The target is a ferredoxin from Thermoactinomycetaceae.

Target sequence: MRKKQLTVGSLLPGTKGEPAAKSEQTINLSTSRTTTKHKMTSQPFIKVKQHDRIFTLTPHSGKTMLEAALSQNQLIDYKCRKGNCGKCKVRVMEGSELISSPTSKELGKLKKELAEGYRLACQTIIN

Starting minibinder sequence: SEYDNLINPKLRYIYRKVPEPFAKYYPIVYPIVKRENPGLTEEEIQAKVAYLLKEILKDELNS

Here is the predicted structure of the unmutated complex.
């Protein structure tokens, strides 16, 4: 007989019910809110900035950030779609955990800007 | 962590000379190279990382 602790995994996000259970580090449930305030986001989103414009995207797994943005009328500026021109450069403001790790192509084009949260939307894959 | 002590003496020297810029970028560059080159030995990975870090900072290092 196993512990039916399905508290791990995908079911937990919606049950914000301030669980004061011991499995939650045994105590940090005093406020029931633990430190992960962003866990309760039932609709994850990615927020990026380009040219002082802010775009909010629903993460479509498997698509590039650019493809997802354009399909959602978030008209991020771009040109080549191959990562060669840099026109699709955006700064990721929120949701960086929902996107792929930087590629060597992004490193070559963005260089230091990768450290400032910049990505190439055409090369970034949504998880 | 352990990779803060670069295996390549040249990278270690550069790190000491311009610690903030290299310390800022090494954690970004190393995972990219390691992930995209799974067949390379750690020495080969470190050589690529050293090259890329030098390219990223070449204007500052006057290389």
């Amino acid at each position: 007989m196993r512990k039916k602790q399905l508290t791990v995994g995908s079911l937990l996000p919606g049950t914000k019910g301030e669980p004061a259970a011991k499995s939650e580090q045994t105590i940090n449930l005093s406020t029931s809110r633990t430190t992960t305030k962003h866990k309760m986001t039932s609709q994850p989103f990615i927020k990026v900035k380009q040219h002082d414009r802010i775009f909010t995207l629903t993460p479509h797994s498997g698509k590039t950030m650019l493809e997802a943005a354009l399909s959602q009328n978030q008209l991020i500026d771009y040109k080549c779609r191959k990562g060669n021109c840099g026109k699709c450069k955006v700064r990721v403001m929120e949701g960086s955990e929902l996107i792929s790790s930087p590629t060597s192509k992004e490193l070559g084009k963005l260089k230091k800007e990768l450290a400032e949260g910049y990505r190439l939307a055409c090369q970034t894959i949504i998880n | 962590s352990e990779y803060d002590n670069l295996i390549n003496p040249k990278l270690r020297y550069i790190y000491r000379k311009v610690p903030e810029p290299f310390a800022k970028y090494y954690p970004i560059v190393y995972p990219i190279v390691k992930r995209e080159n799974p067949g390379l030995t750690e020495e080969e990975i470190q050589a690529k990382v050293a090259y890329l870090l030098k390219e990223i900072l070449k204007d500052e290092l006057n290389s």

All structures and effects on binding described here come from computer prediction, not from laboratory measurement.

How does K34R+L52Y stack up against the starting design on binding?

Prediction: Ahead of it, so this candidate becomes the parent sequence. On binder helix 3, Leu52 only grazes the target's Leu107, whereas the larger Tyr52 lies against both Leu107 and Gly108. Glycine has no side chain, which plausibly leaves room for a flat ring. The binder's Asp59 also meets target Lys111, and its Ser63 hydrogen-bonds to target Lys112. Binder position 34 makes no lasting contact with either side chain, so tyrosine is the likelier contributor.

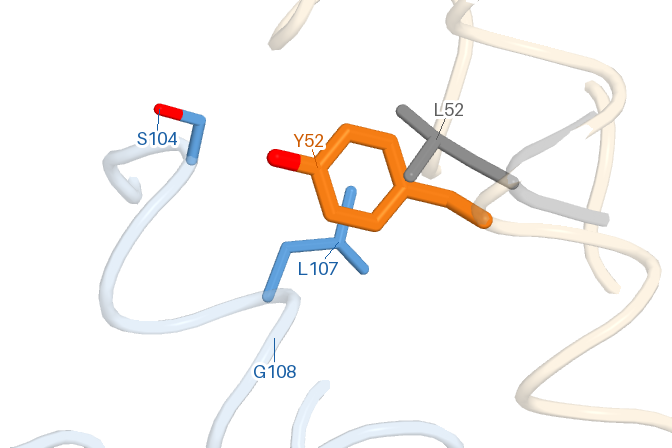
L52Y is shown with target Ser104, Leu107 and Gly108, with the old side chain gray, the new one orange and the target's residues blue. Throughout, dashed lines are the polar contacts of just the one model drawn; only those that persist from model to model count as bonds in the text.

Is D4E+Y25L+Y52I predicted to be a better binder than the parent sequence?

Prediction: No, worse, and the parent stays. On binder helix 2, Leu25 covers target Lys112 and Ala115 as tyrosine did, while loop position 4 remains off the interface. Ile52 keeps target Leu107 but misses Gly108. The binder's Ile28 gains target Leu114, but its Asp59 and Ser63 contacts vanish, as does the hydrogen bond from its Glu36 to the backbone of target Ser104. Losing the ring at 52 may be part of the cost.

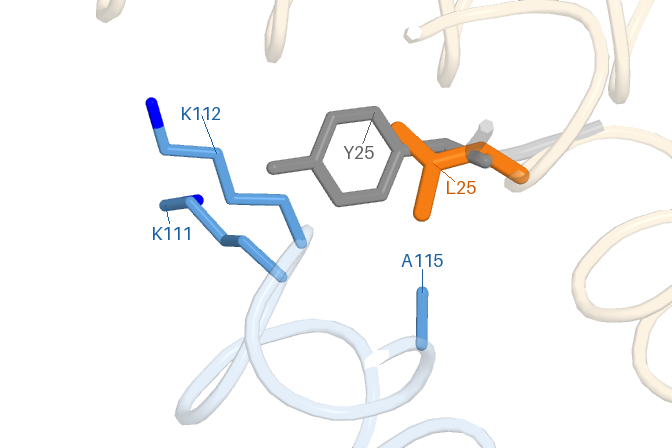
Y25L is shown with target Lys111, Lys112 and Ala115, the old binder laid onto the new pose.

Which label fits V29Q+E36L+Y52M: beneficial, detrimental or neutral?

Prediction: Strongly detrimental. The candidate cannot be placed reliably on the target, so only the old contacts offer clues. The binder's Glu36, on helix 2, hydrogen-bonds to the side chain and backbone of target Ser104, which a leucine side chain cannot do. Its Val29 and Tyr52 both rest on target Leu107, and the swaps make one polar and strip the other of its ring. Any of these could be responsible.

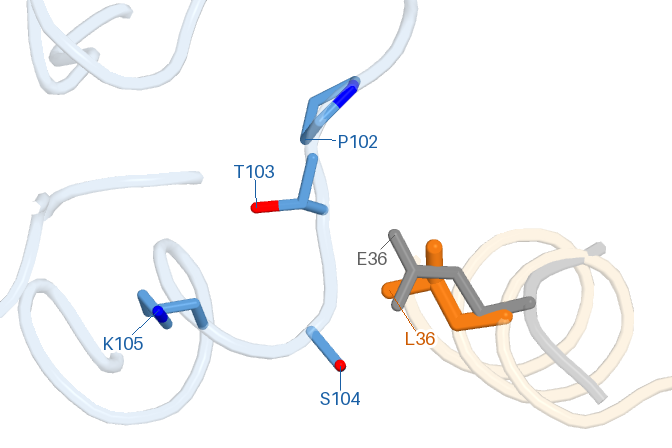
E36L is shown on the earlier design's pose with target Pro102, Thr103, Ser104 and Lys105.

Is it correct to say that I32N+D59W outperforms the parent sequence?

Prediction: Incorrect; it underperforms badly, with no dependable binding pose. In the parent, Ile32 on binder helix 2 nestles among target Pro102, Thr103, Ser104 and Leu107. Asparagine would put a polar amide where a hydrocarbon fits, probably a poor trade. Trp59 also replaces an acid beside target Lys111 with a bulky ring, so the blame cannot be divided.

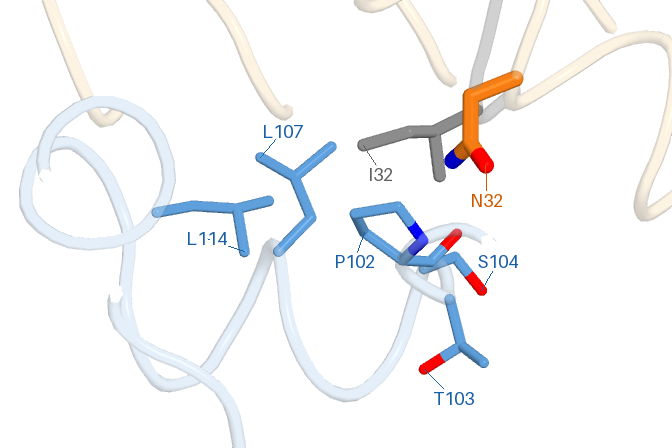
I32N is shown on the earlier design's pose with target Pro102, Thr103, Ser104, Leu107 and Leu114.

Would I28E+E36D+Y52R help or hurt the interaction with the target?

Prediction: Hurt, severely, leaving no trustworthy pose. The binder's Ile28, on helix 2, touches target Ala115, and its Tyr52 covers target Leu107 and Gly108. Both swaps bring charge to nonpolar surfaces, where shedding water is likely to be costly. Binder Asp36 keeps its charge but has less reach toward target Ser104.

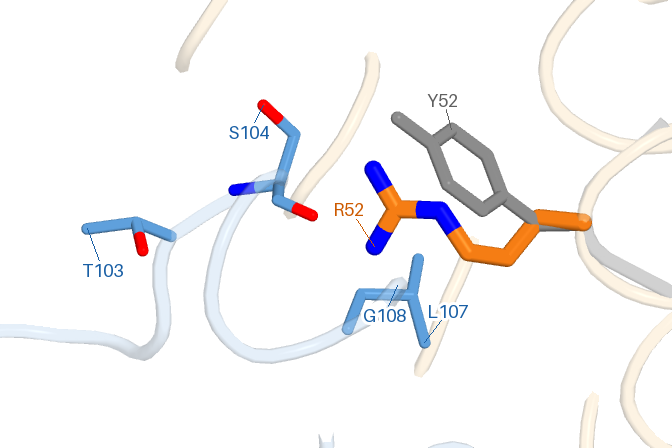
Y52R is shown on the earlier design's pose with target Thr103, Ser104, Leu107 and Gly108.

True or false: with D4E+E20R+Y25L, the binder no longer binds as well as the parent sequence.

Prediction: False; it binds about as well, and the parent is kept. Binder positions 4 and 20 have no lasting target contact before or after. Leu25 holds target Lys112 but gives up Ala115. The binder's Ile56 gains target Leu107, while its Tyr52 leaves Gly108 and its Asp59 and Ser63 disengage. The aromatic ring at 25 appears dispensable.

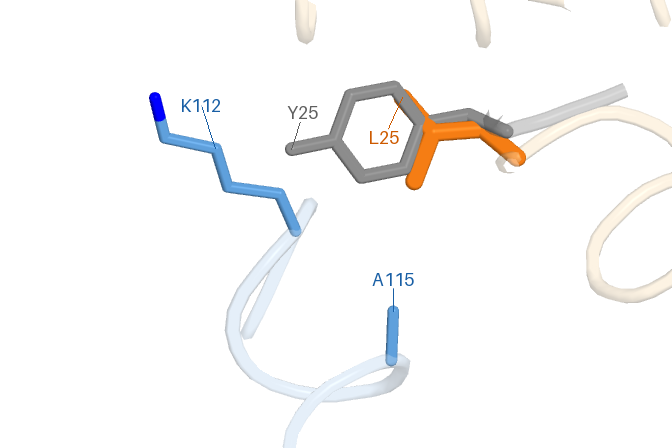
Y25L is shown with target Lys112 and Ala115.

How does E36N+E60T+S63A compare with the parent sequence on binding?

Prediction: Behind it. Binder Asn36 still hydrogen-bonds to target Ser104, but its backbone partner shifts from Ser104 to Pro102, and it no longer lies against Thr103 and Ser104. Near the binder's C-terminus, Ala63 lacks the hydroxyl that bonded to target Lys112, and Thr60 merely brushes that lysine, as glutamate did. The binder's Ile32 also loses target Ser104, and its Asp59 loses Lys111. Looser contact at both ends of the site may explain the decline.

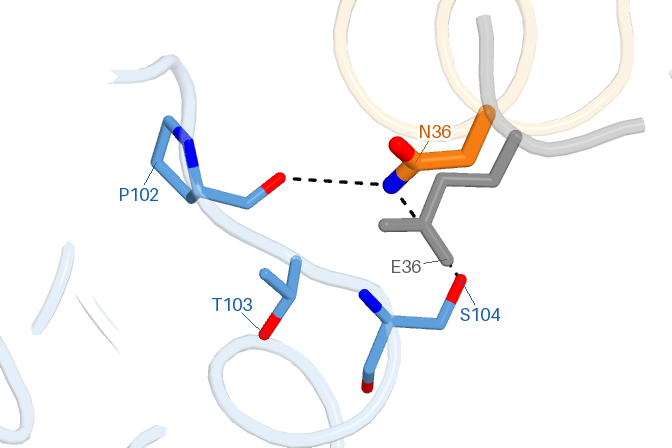
E36N is shown with target Pro102, Thr103 and Ser104.

Is I32M+R35Q+E36R expected to bind better than the parent sequence?

Prediction: No, far worse, and no reliable pose emerges. All these swaps lie on binder helix 2, facing the target stretch from Ser101 to Leu107. Met32 replaces a compact, branched side chain with a flexible one, and Arg36 replaces the hydrogen-bond acceptor for target Ser104 with a long, positive donor. These seem likelier causes than Gln35, since the parent's Arg35 only skims target Ser101.

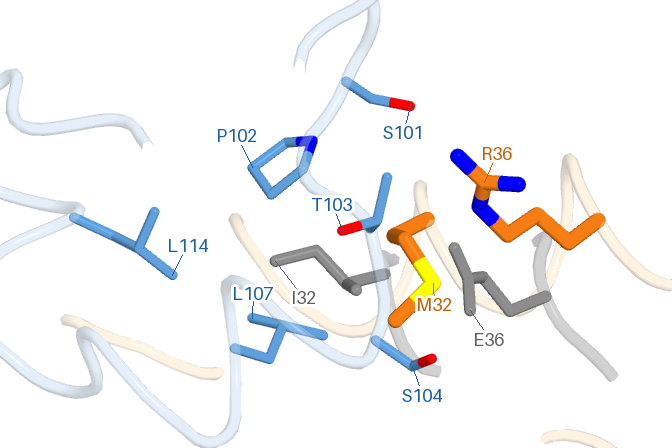
I32M and E36R are shown with target Ser101, Pro102, Thr103, Ser104, Leu107 and Leu114.

Is Y25L+K48R beneficial, detrimental or neutral?

Prediction: Strongly beneficial, and this candidate becomes the parent sequence. Binder Leu25 keeps target Lys112 and releases Ala115, while the neighboring Ile28 picks up target Leu114. Position 48, on binder helix 3, stays clear of the target. The binder loses its contacts from Tyr52 to target Gly108, Asp59 to Lys111 and Ser63 to Lys112. These changes do not explain so large a gain, and since Y25L also appears in a worse candidate and a level one, it cannot take the credit alone.

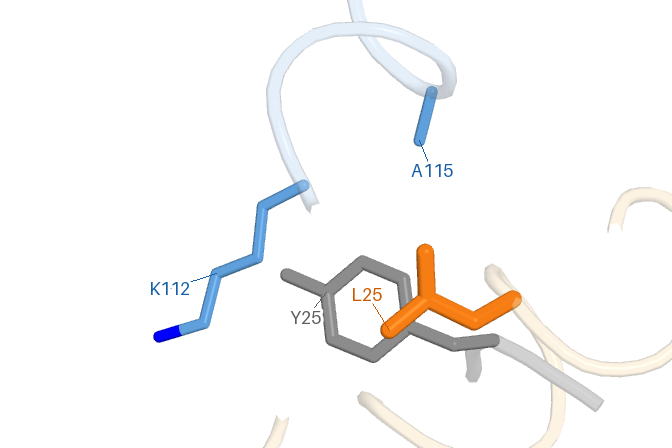
Y25L is shown with target Lys112 and Ala115.

Is it correct that K24W+L25D outperforms the parent sequence?

Prediction: Incorrect; it falls far short and has no credible pose. The binder's Leu25 leans on target Lys112, and its Lys24 on target Ala115. Aspartate might seem a natural partner for lysine, but a lysine also has a long hydrocarbon stem, and a nonpolar neighbor may suit it better here. The bulky Trp24 could also crowd this edge of the site.

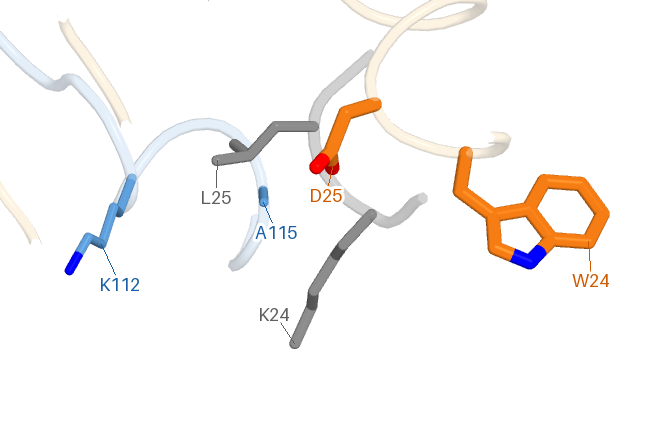
L25D and K24W are shown on the earlier design's pose with target Lys112 and Ala115.

Would L25F+I56Q help or hurt binding?

Prediction: Hurt, by a large margin. Binder Phe25 touches target Lys112 just as leucine does. On binder helix 3, Ile56 spans target Leu107, Lys111 and Lys112, whereas Gln56 keeps Lys111, forms a backbone hydrogen bond with Lys112 and lets go of Leu107. The binder's Ile28 also loses target Leu114. The new hydrogen bond apparently cannot make up for the lost nonpolar contact.

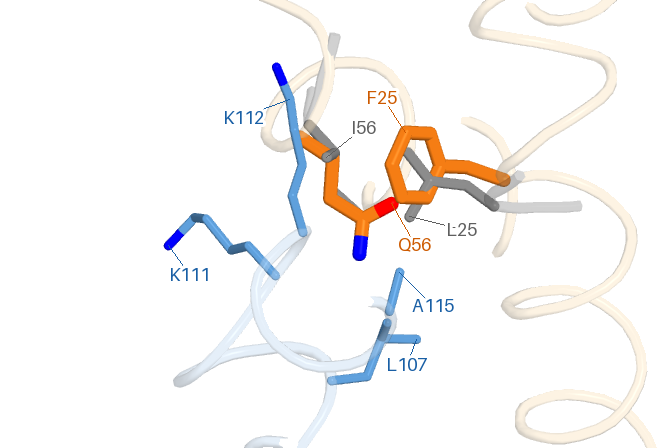
I56Q and L25F are shown with target Leu107, Lys111, Lys112 and Ala115.

True or false: with I28A+I32V, the binder no longer binds as well as the parent sequence.

Prediction: True, it binds much less well, and its placement becomes uncertain. Both swaps stay nonpolar but remove carbon from binder helix 2. Ala28 probably cannot cover target Leu114 and Ala115, and Val32 may underfill the space among target Pro102, Thr103, Ser104 and Leu107. Size seems to matter as well as hydrophobicity.

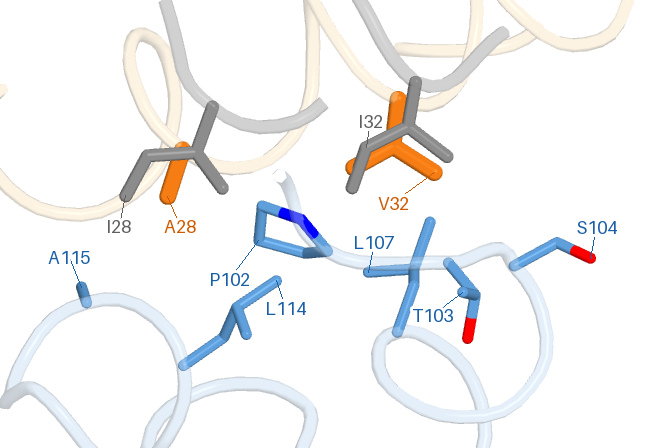
I32V and I28A are shown with target Pro102, Thr103, Ser104, Leu107, Leu114 and Ala115.

Where does K24L+I32W stand against the parent sequence?

Prediction: Far behind it, without a convincing pose. Binder Trp32 may be too large for the space isoleucine fills between target Pro102 and Leu107, while Leu24 removes a charge beside target Ala115. Polar, flexible, smaller and larger replacements for Ile32 all accompany steep predicted losses. That suggests a close fit, though each comes with other swaps.

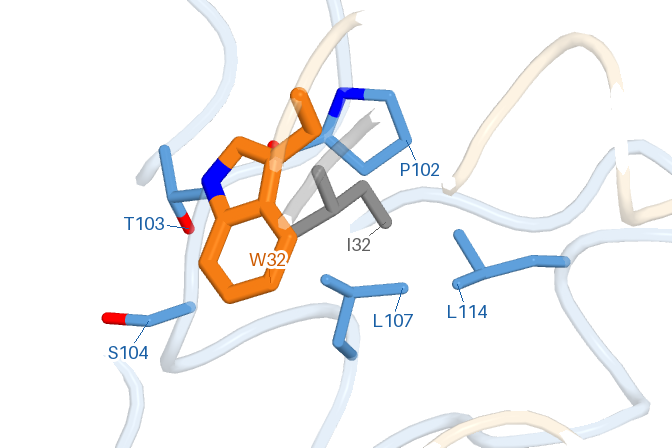
I32W is shown with target Pro102, Thr103, Ser104, Leu107 and Leu114.

Is P31D+K54E+E60D predicted to be the better binder here?

Prediction: Yes, better, and it becomes the parent sequence. On binder helix 3, the shorter Asp60 preserves the salt bridge that glutamate makes with target Lys112 in the previous parent, and Glu54 makes no lasting contact. Asp31 grazes target Ser101, and removing proline may steady binder helix 2. The binder's Lys24 now forms a salt bridge with target Glu116, its Leu25 reaches Ala115, and its Leu57 meets Lys112. Added negative charge may also suit this lysine-rich site, but no swap is isolated.

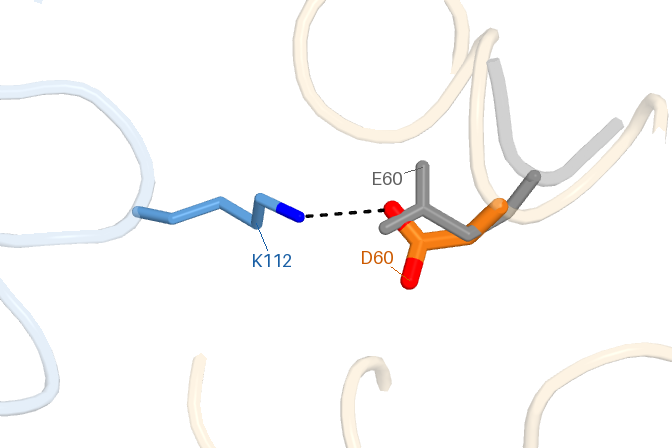
E60D is shown with target Lys112.

Which label fits V29T+E36K+D60S: beneficial, detrimental or neutral?

Prediction: Strongly detrimental. Each swapped binder residue retains only a faint touch. Thr29, similar in shape to valine but polar, draws back from target Leu107. Lys36 loses the hydrogen bonds to target Ser104, and the uncharged Ser60 loses the salt bridge to target Lys112. A new contact between binder Ile28 and target Pro102 seems small compensation.

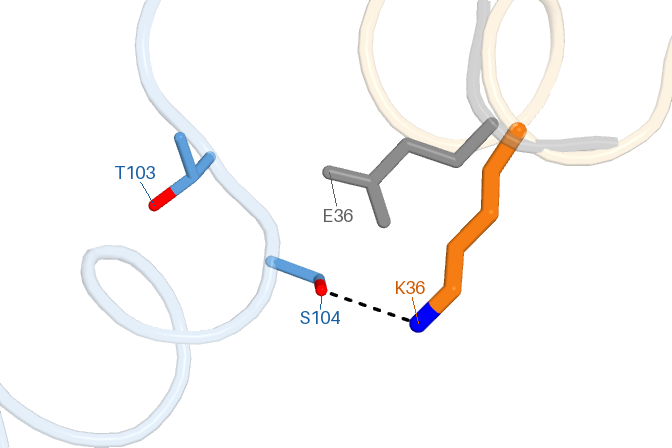
E36K is shown with target Thr103 and Ser104.

Is it correct to say that I28M+I56D outperforms the parent sequence?

Prediction: Incorrect; it underperforms. Binder Met28 preserves the contacts with target Leu114 and Ala115. Asp56 gains a salt bridge to target Lys111 but abandons Leu107 and Lys112, and the binder's Leu25 slips off Ala115. As with glutamine at 56, a new polar interaction seems worth less than isoleucine's broad nonpolar contact.

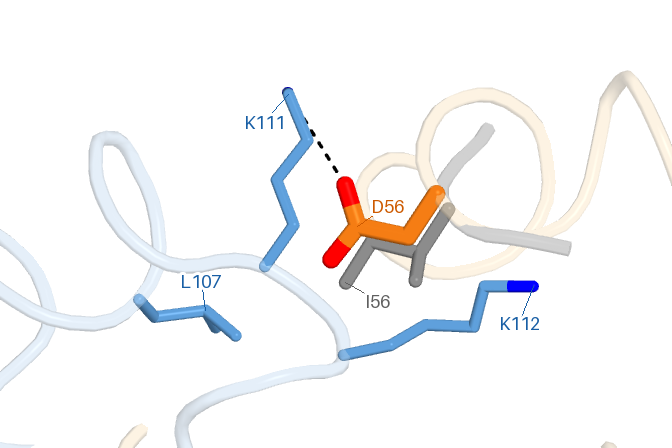
I56D is shown with target Leu107, Lys111 and Lys112.

Would D31E+R35Y+E36D help or hurt the interaction?

Prediction: Hurt. In the parent, binder Arg35 lies along target Ser101 and hydrogen-bonds to the backbone of Pro102, while Tyr35 does neither. Asp36 still bonds to target Ser104 but misses its backbone, probably for lack of length, and Glu31 loses the light touch on Ser101. The binder's Ile28 gains target Pro102, but its Tyr52 loses Leu107. A weaker hold on the target's loop and the adjoining helix is a plausible cause.

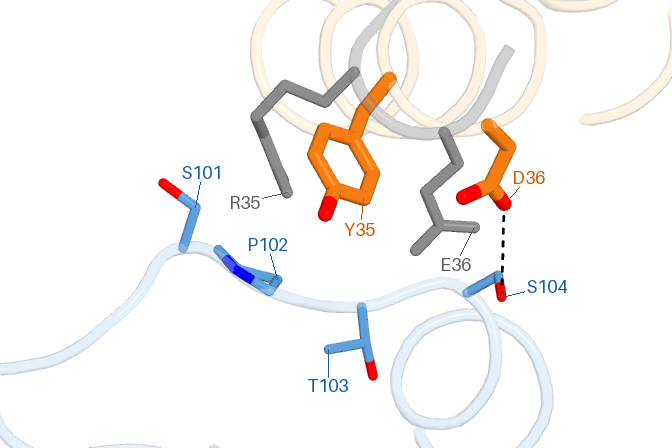
E36D and R35Y are shown with target Ser101, Pro102, Thr103 and Ser104.

True or false: with K24Q+E36Y, the binder no longer binds as well as the parent sequence.

Prediction: True, it binds far less well, and no pose can be trusted. Neutral Gln24 cannot form the binder's salt bridge with target Glu116. At the other end of binder helix 2, Tyr36 puts a large ring where a carboxylate bonded to target Ser104. The candidate thus probably loses a polar anchor on each side of the nonpolar patch.

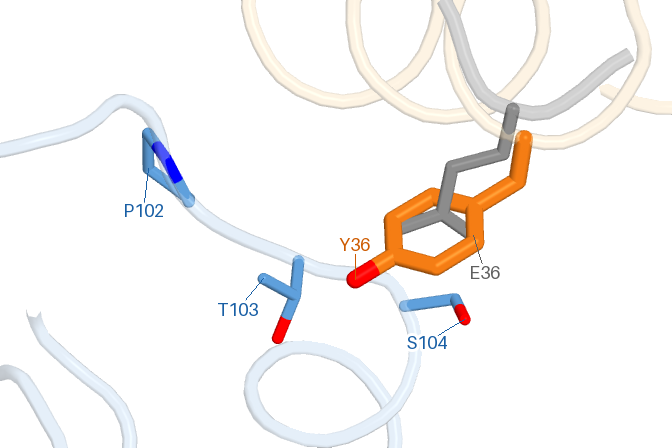
E36Y is shown on the earlier design's pose with target Pro102, Thr103 and Ser104.

How does R35Q+E36D+D60V stack up against the parent sequence?

Prediction: Far behind it. Binder Gln35 only brushes target Ser101 and Pro102, without arginine's hydrogen bond. Asp36 again bonds to target Ser104 but not to its backbone, and Val60 loses target Lys112 altogether. The binder's Lys24 gains target Ala115 and its Ile28 gains Pro102, which apparently does not offset the missing polar links.

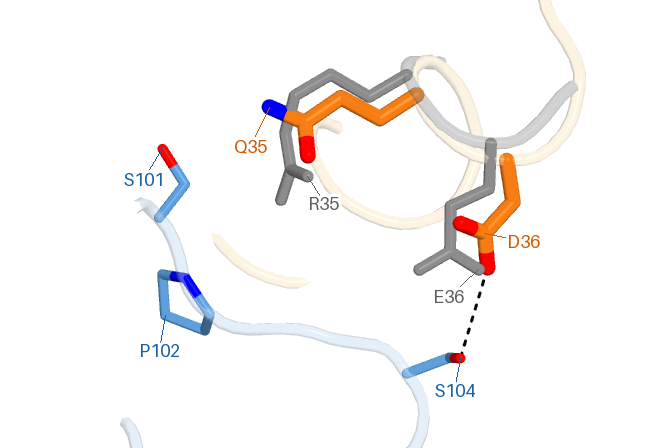
E36D and R35Q are shown with target Ser101, Pro102 and Ser104, the old binder laid onto the new pose.

The best design overall carries Y25L+P31D+K34R+K48R+L52Y+K54E+E60D. It is predicted to bind far better than the starting design, and its modelled interface is confident.

Final sequence: SEYDNLINPKLRYIYRKVPEPFAKLYPIVYDIVRRENPGLTEEEIQARVAYYLEEILKDDLNS

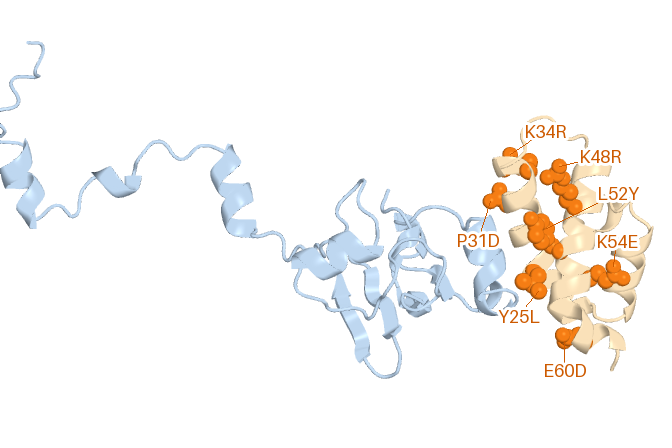
The whole final complex is shown with the target pale blue, the binder pale orange and the side chains that differ from the start as orange spheres.

Because the swaps always come in groups, the lessons for single positions are inferences. The predictions favor a nonpolar center built from binder helices 2 and 3. Ile32 fits against target Pro102, Thr103, Ser104 and Leu107, while Val29, Tyr52 and Ile56 also gather around Leu107. Ile28 covers target Leu114 and Ala115, and Leu25 lies against Lys112 and Ala115, with Leu57 also meeting Lys112.

Around that center, the predictions favor polar side chains with the right charge and reach. These are binder Glu36 for the side chain and backbone of target Ser104, Arg35 for the backbone of Pro102, Lys24 for Glu116, and an acid at 60 for Lys112.

They disfavor replacing binder Ile32 or Glu36, even with close relatives, as well as shrinking Ile28, removing the ring at 52 or neutralizing position 60. They also weigh against polar or charged side chains at binder positions 25, 28, 29 and 56, even where a nearby target lysine offers a salt bridge.